The starting design was a nanobody directed against bL21, a protein of the bacterial large ribosomal subunit. It laid its CDR3 along an acidic strand of the target, while CDR1 and CDR2 met charged side chains nearby. All structures and binding outcomes described here were predicted by computer, and none was measured.

Target sequence: MTLSSYAIIRSGGRQHRAEPGVELSVDYRSVKPGEEIVFDEVLFVSSGNGEFSVGTPNLPSTRVVGVSQGDEQGPKIRVFKKKRRKGMRRTTGHRSLLTRVKITSIETG

Starting nanobody: QLQLVESGGGLVQAGGSMRLSCAASRNLDNYEDGWHRQAPGKQRELVAKIRDGVPTYADSVKGRFTISRDNTKNTVYLQMNSLKVEDTAVYYCAAIDRRNGALYWGQGTQVTVSS

Predicted starting complex, target first:
Amino acid sequence: MTLSSYAIIRSGGRQHRAEPGVELSVDYRSVKPGEEIVFDEVLFVSSGNGEFSVGTPNLPSTRVVGVSQGDEQGPKIRVFKKKRRKGMRRTTGHRSLLTRVKITSIETG
Amino acid sequence: QLQLVESGGGLVQAGGSMRLSCAASRNLDNYEDGWHRQAPGKQRELVAKIRDGVPTYADSVKGRFTISRDNTKNTVYLQMNSLKVEDTAVYYCAAIDRRNGALYWGQGTQVTVSS
Repeated sequence: MTLSSYAIIRSGGRQHRAEPGVELSVDYRSVKPGEEIVFDEVLFVSSGNGEFSVGTPNLPSTRVVGVSQGDEQGPKIRVFKKKRRKGMRRTTGHRSLLTRVKITSIETG
Repeated sequence: QLQLVESGGGLVQAGGSMRLSCAASRNLDNYEDGWHRQAPGKQRELVAKIRDGVPTYADSVKGRFTISRDNTKNTVYLQMNSLKVEDTAVYYCAAIDRRNGALYWGQGTQVTVSS
């Protein structure tokens, strides 16, 4: 029986649940597809044996490692802007740039 | 893109000493550097890291190994003293770009400790 573990990481001001084998979309990182990314803001880790650790605010000995899958565009959002001079309403499409990451390990040290 | 090249590995008798070097292709000011090792049939493990001048060591090497960094030479060192047969492994230099989390590895250097 393989006991699973997970961590809660903060990246780009957002929290993510990281488990080995799971893909996440995080704020853009300038890291090429296939290369490794380390997440060092780990807020919480649960080990596969029911034990857990909570950061205050971070767990400095814990790292989450993943492999970049490349950039992706986030959900399209509408940006409403009104120009005061003309009173004109317009809507523009905008997508923030994200990085897809496949989590490979949670490392304690 | 950061490139790392290890050197200094080889054969040494138990109780001996060896110094590994890791030359970086560029300045390391925004990097955390470290040494990892992988023994045959085992997972790669952290040996030592240095961040903001503060070293951290695995329990198995505390008191025997010392990590240091020379920023003028863009080089990271691992001084290994009182070597044991269980220290036999391929040693890898690693660097983490603190700005984006990118992890870079060297090609590894073999350290073999004979009894």

Residues are numbered sequentially along each chain, without an antibody scheme. In CDR3, G101 and L103 formed backbone hydrogen bonds with target V38 and E36, respectively. I96 and L103 rested against target V38, and N100 hydrogen-bonded to the target loop at R29 and S30. Salt bridges joined binder E32 to target R63 and binder R51 to target D40, although binder K49 and R51 also lay near the like charge of R63. Framework residues Q1 and W105 hydrogen-bonded to target E35 and E36, respectively.

The predicted affinity of the G101R and L103Q variant sank below that of the starting design. Both residues that had paired with the target strand were replaced, and no reliable pose emerged to show which mutation mattered.

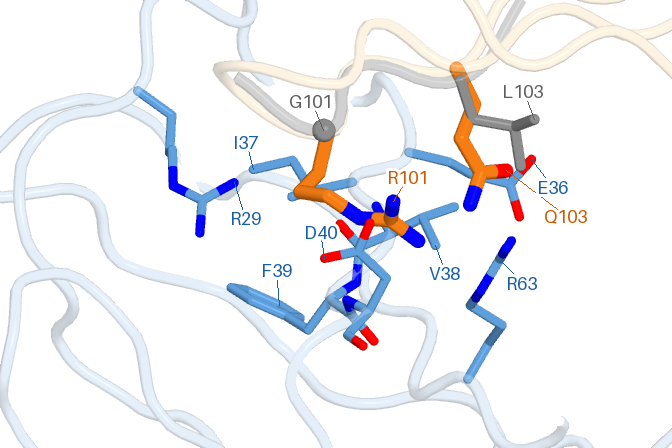
G101R and L103Q are overlaid on the earlier pose near target E36 and V38, with old side chains gray, new ones orange and target residues blue. Each close-up shows one of several predicted models, with close polar atoms joined by dashes; only those that persist from model to model count as bonds in the text.

Next, R51E and N100M were examined, and modelled binding was diminished. The binder could not be placed with confidence. Glutamate might have repelled target D40, the former partner of R51, and methionine lacked the amide that suited target S30.

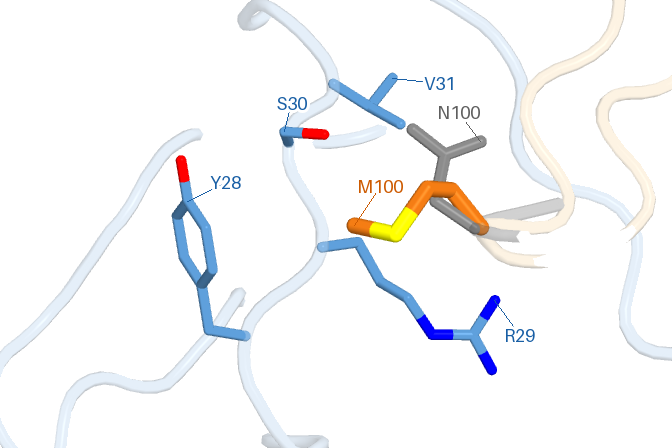
N100M is superimposed on the earlier pose beside target R29, S30 and V31.

Compared with the running best, the binder carrying R51S and I96V showed a loss of predicted affinity. Serine gave up the charge that had paired with target D40, and valine shortened a side chain resting on target V38. The resulting pose was uncertain, and this design could not separate the two effects.

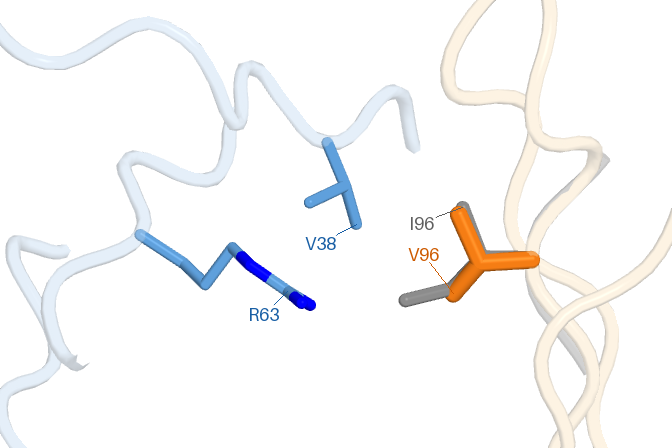
I96V is laid onto the earlier pose near target V38 and R63.

With N100L and A102Y, computed affinity fell below the running best. Leucine could offer no side-chain hydrogen bond to target S30, while tyrosine put a large ring where alanine had only grazed target V31 and E36. Either might explain why no dependable pose was found.

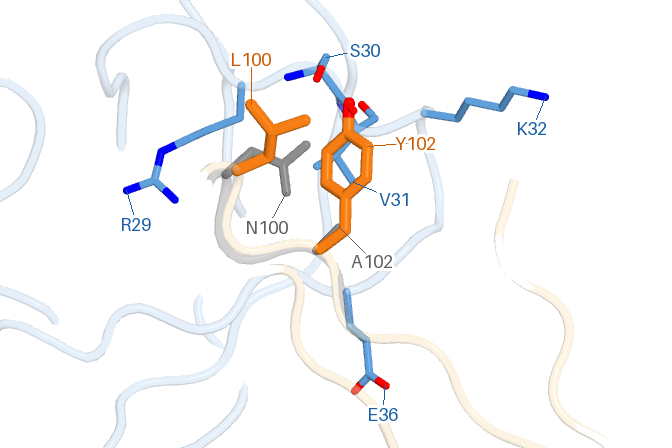
N100L and A102Y appear on the earlier pose with target S30, V31 and E36.

When R51K and R99Y were tried, predicted binding weakened. R99 had made no lasting contact with the target. Lysine kept the charge of R51 but may have reached target D40 less well, though the paired mutations and unsettled pose left the cause open.

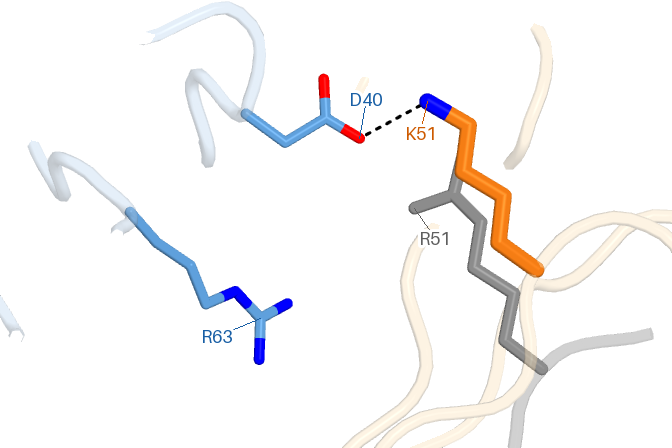
R51K is shown with target D40 and R63.

The binder carrying G101D alone lost affinity in the prediction. Glycine had bonded backbone to backbone with target V38, and the variant had no clear pose. Such a close approach plausibly left little room for a side chain, particularly an acidic one beside an acidic strand.

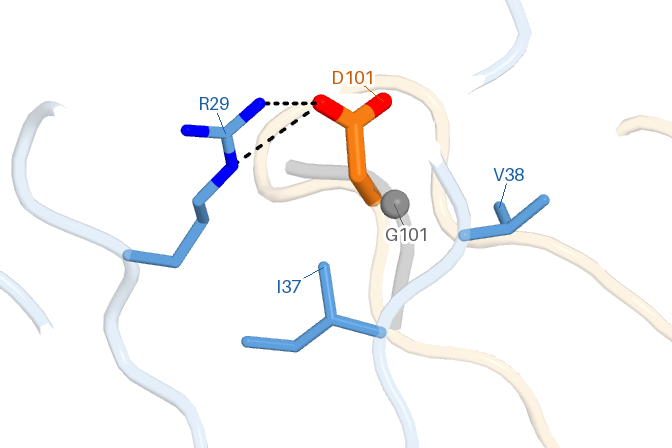
G101D is shown beside target R29, I37 and V38.

The L103F variant's expected affinity dropped below the running best. Leucine had lain against target E36 and V38, whereas the variant could not be reliably positioned. Hydrophobicity alone was apparently insufficient, perhaps because a rigid ring followed this surface less well than an aliphatic chain.

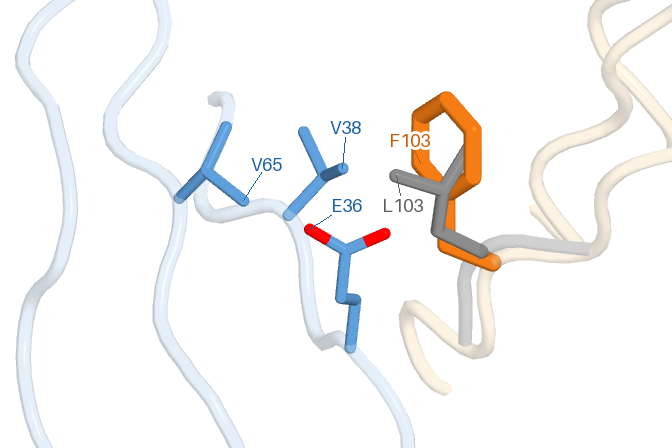
L103F is overlaid on the earlier pose near target E36, V38 and V65.

E32D was then examined, and it diminished computed binding. Aspartate carries the same charge as glutamate on a chain one methylene shorter, so it may have fallen short of the salt bridge to target R63. No trustworthy pose was available to confirm this.

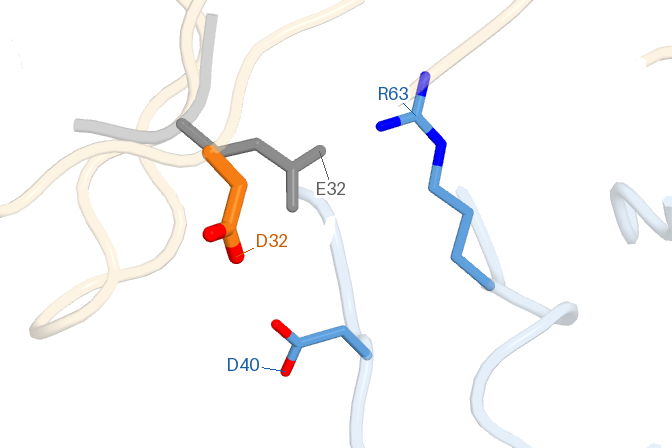
E32D is shown with target D40 and R63.

Against the running best, the binder carrying A102H and L103R showed a large gain in predicted affinity. Histidine nestled against target V31 and E35, where alanine had scarcely touched the surface. Arginine preserved leucine's backbone bond to target E36 and its packing against E36 and V38, and added salt bridges to target E36 and E107. Its aliphatic stem apparently did the work of leucine while its charged tip engaged the surrounding acids. The gain could not be divided between the mutations, and both were carried forward in the new running best.

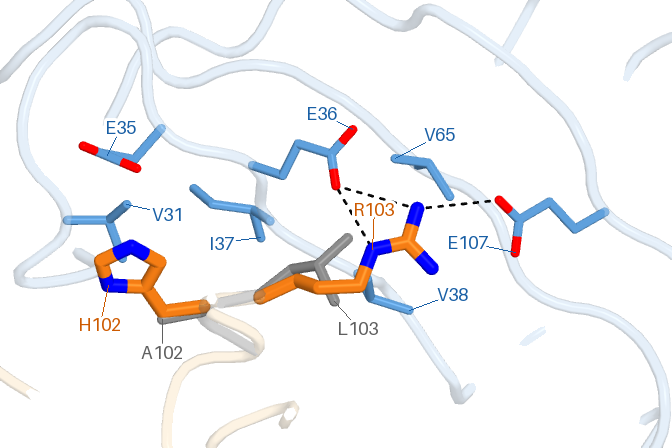
A102H and L103R are shown among target V31, E35, E36, V38 and E107.

The modelled affinity of the G101Y and R103W variant sank far below this running best. Tryptophan could not form arginine's salt bridges, and tyrosine may have crowded the backbone pairing with target V38. No convincing pose remained.

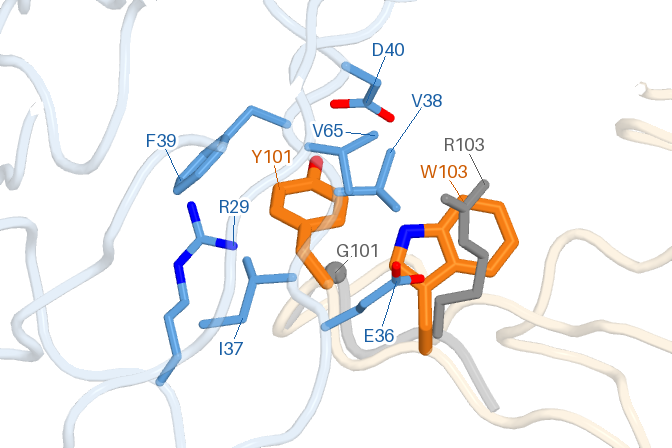
G101Y and R103W are laid onto the earlier pose near target R29, E36, V38 and V65.

R103Q was examined alone, and predicted binding was greatly diminished. Glutamine is polar but shorter and neutral, unable to keep the salt bridges to target E36 and E107, and the pose became uncertain. Since H102 was still present, the histidine apparently could not sustain the earlier gain with glutamine beside it.

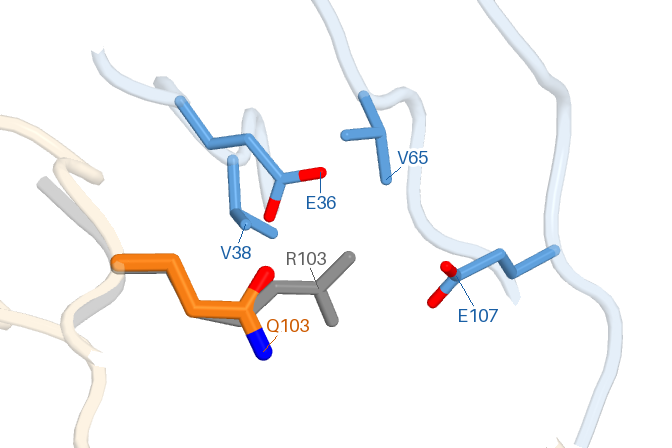
R103Q is superimposed on the earlier pose beside target E36, V38 and E107.

Relative to the running best, the binder carrying E32D and N100W showed essentially no change in computed affinity. Binder position 32 lost its salt bridge to target R63 and now lay near the like charge of target D40. Tryptophan kept the backbone bond to target R29, lost the hydrogen bond to S30 and the contact with V31, and spread across Y28, R29 and S30. Target R63, meanwhile, was no longer close to binder R51 but lay near binder R103. Broader packing may have offset the lost polar contacts. Neither mutation was kept.

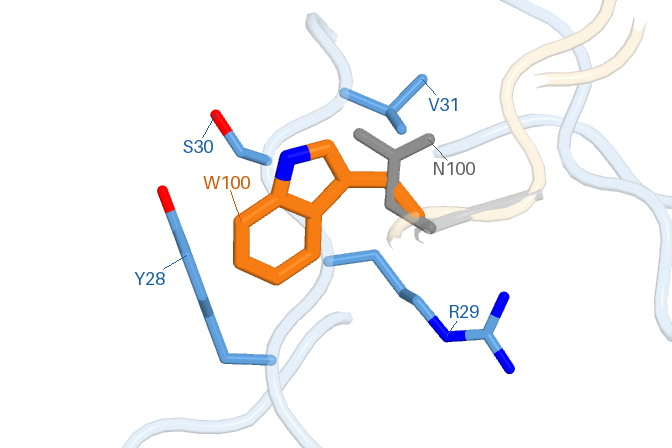
N100W is shown against target Y28, R29, S30 and V31.

With I96L and G101R, expected affinity fell far below the running best. Leucine changed the branching of a side chain that had touched target V38, and arginine put bulk where glycine had paired with that residue's backbone. The pose was unresolved, but the result agreed with the earlier losses on replacing G101.

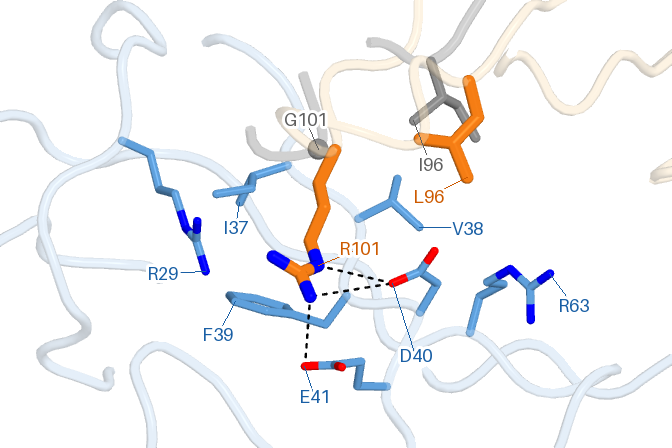
I96L and G101R are shown near target R29, V38, D40 and R63.

I96V was next examined by itself, and modelled binding was enhanced. Valine still rested on target V38, and elsewhere binder K49 gained a hydrogen bond to the backbone of target S61. The smaller side chain may have let the nanobody settle more favorably. In hindsight, R51S was the likelier cause of the loss when the two were paired, although that design had a different CDR3. I96V joined the running best.

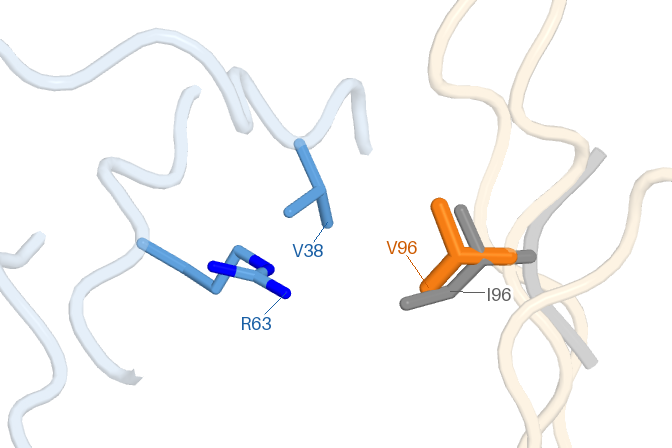
I96V is shown beside target V38 and R63.

The binder carrying K49H showed a large loss of predicted affinity against the updated running best. Lysine had reached the backbone of target S61 despite lying near the positive R63. A shorter, mostly neutral histidine should have eased that repulsion, yet it yielded no reliable pose, suggesting that lysine's reach and hydrogen bond mattered more.

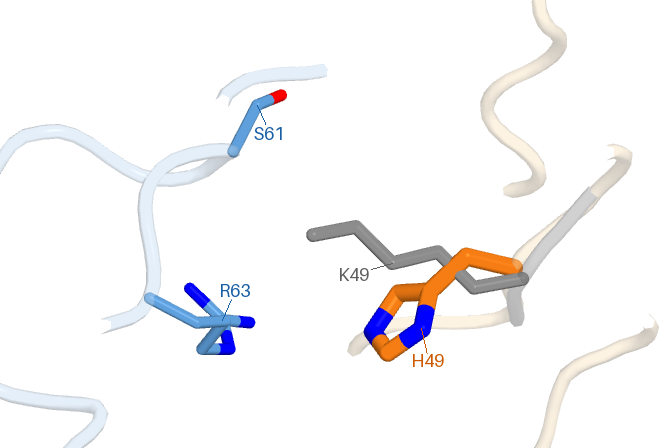
K49H is overlaid on the earlier pose with target S61 and R63.

The R103S variant's computed affinity dropped far below the running best. Arginine had by now lain across target E36, V38 and V65 while pairing with E36 and E107. Serine had neither the length nor the charge for these roles, which probably explained the lack of a well-defined pose.

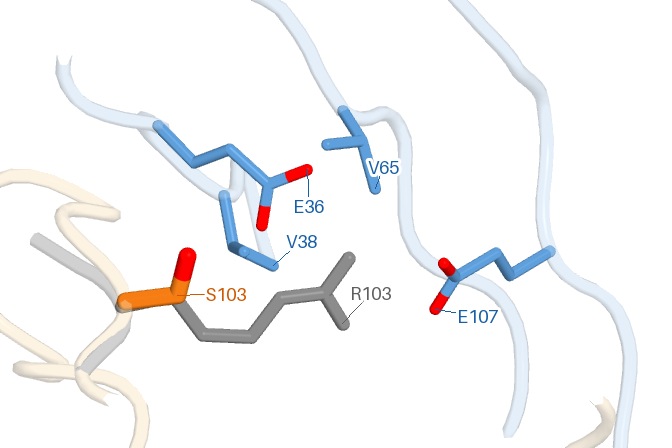
R103S appears on the earlier pose among target E36, V38, V65 and E107.

When Y57T and R103N were examined together, predicted binding was sharply reduced. Binder Y57 had only brushed target G109, whereas asparagine removed a charge central to the interface. The variant could not be placed securely, and the other mutations at position 103 made R103N the likelier cause, without clearing Y57T.

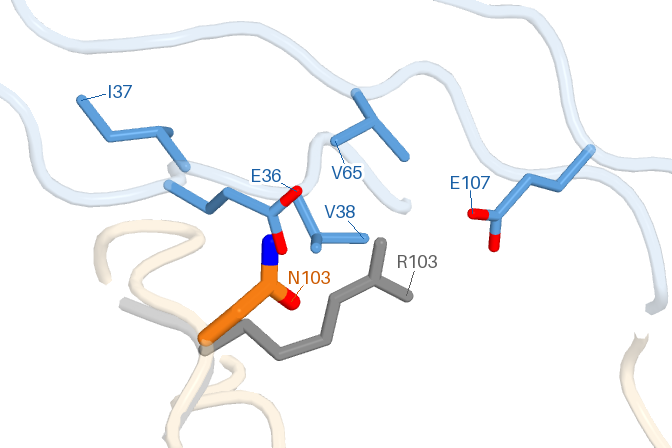
R103N is laid onto the earlier pose near target E36, V38, V65 and E107.

Compared with the running best, the binder carrying V96M and R103Q showed a large loss of modelled affinity. Methionine still touched target V38. Glutamine kept the backbone bond to target E36 and the contact with V38, and gained a hydrogen bond to target R63, but it lost the salt bridges and the packing against E36 and V65. Binder K49 also lost its bond to target S61, and binder E32 came near the like charge of target D40. Binder K49 and R51 were no longer close to target R63, but that relief apparently did not compensate.

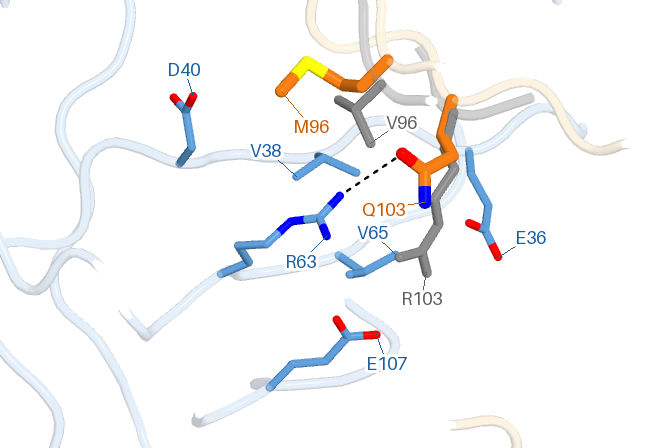
V96M and R103Q are shown with target E36, V38, R63, V65 and E107.

The best design overall carried I96V, A102H and L103R. Its interface was modelled with confidence, and it was predicted to bind far better than the starting nanobody.

Final nanobody: QLQLVESGGGLVQAGGSMRLSCAASRNLDNYEDGWHRQAPGKQRELVAKIRDGVPTYADSVKGRFTISRDNTKNTVYLQMNSLKVEDTAVYYCAAVDRRNGHRYWGQGTQVTVSS

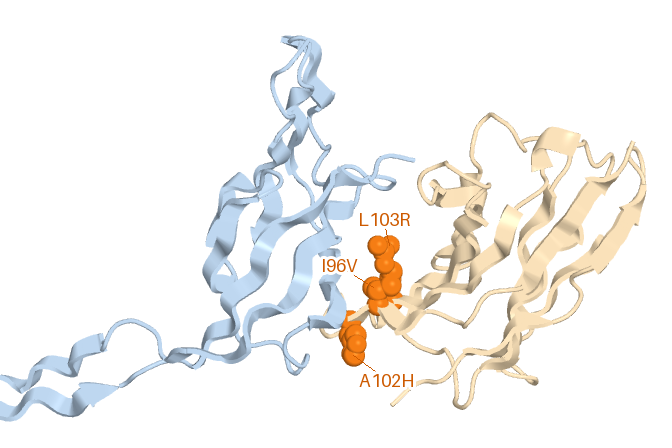
The whole final complex is shown with the target pale blue, the binder pale orange and the side chains of I96V, A102H and L103R as orange spheres.

The predictions favored a binder whose CDR3 paired its backbone with target E36 and V38, covered the neighboring valines and brought positive charge to the nearby acids. Arginine at binder position 103 served all three purposes, and every design that replaced it with a neutral residue fared far worse. Glycine was preferred at 101, where each design bearing a side chain lost ground, although only aspartate was tried alone. Valine was preferred to isoleucine at 96, and histidine at 102 fitted against target V31 and E35, though its own contribution was never isolated.

Around this core, the predictions favored keeping binder K49 within reach of the target S61 backbone and, less certainly, binder R51 opposite target D40. Binder positions 32 and 100 depended on context, since E32D was harmful alone in the starting design but tolerated alongside N100W in an improved one. The changes to avoid were added bulk at 101, loss of the long, positive side chain at 103, and histidine in place of lysine at 49.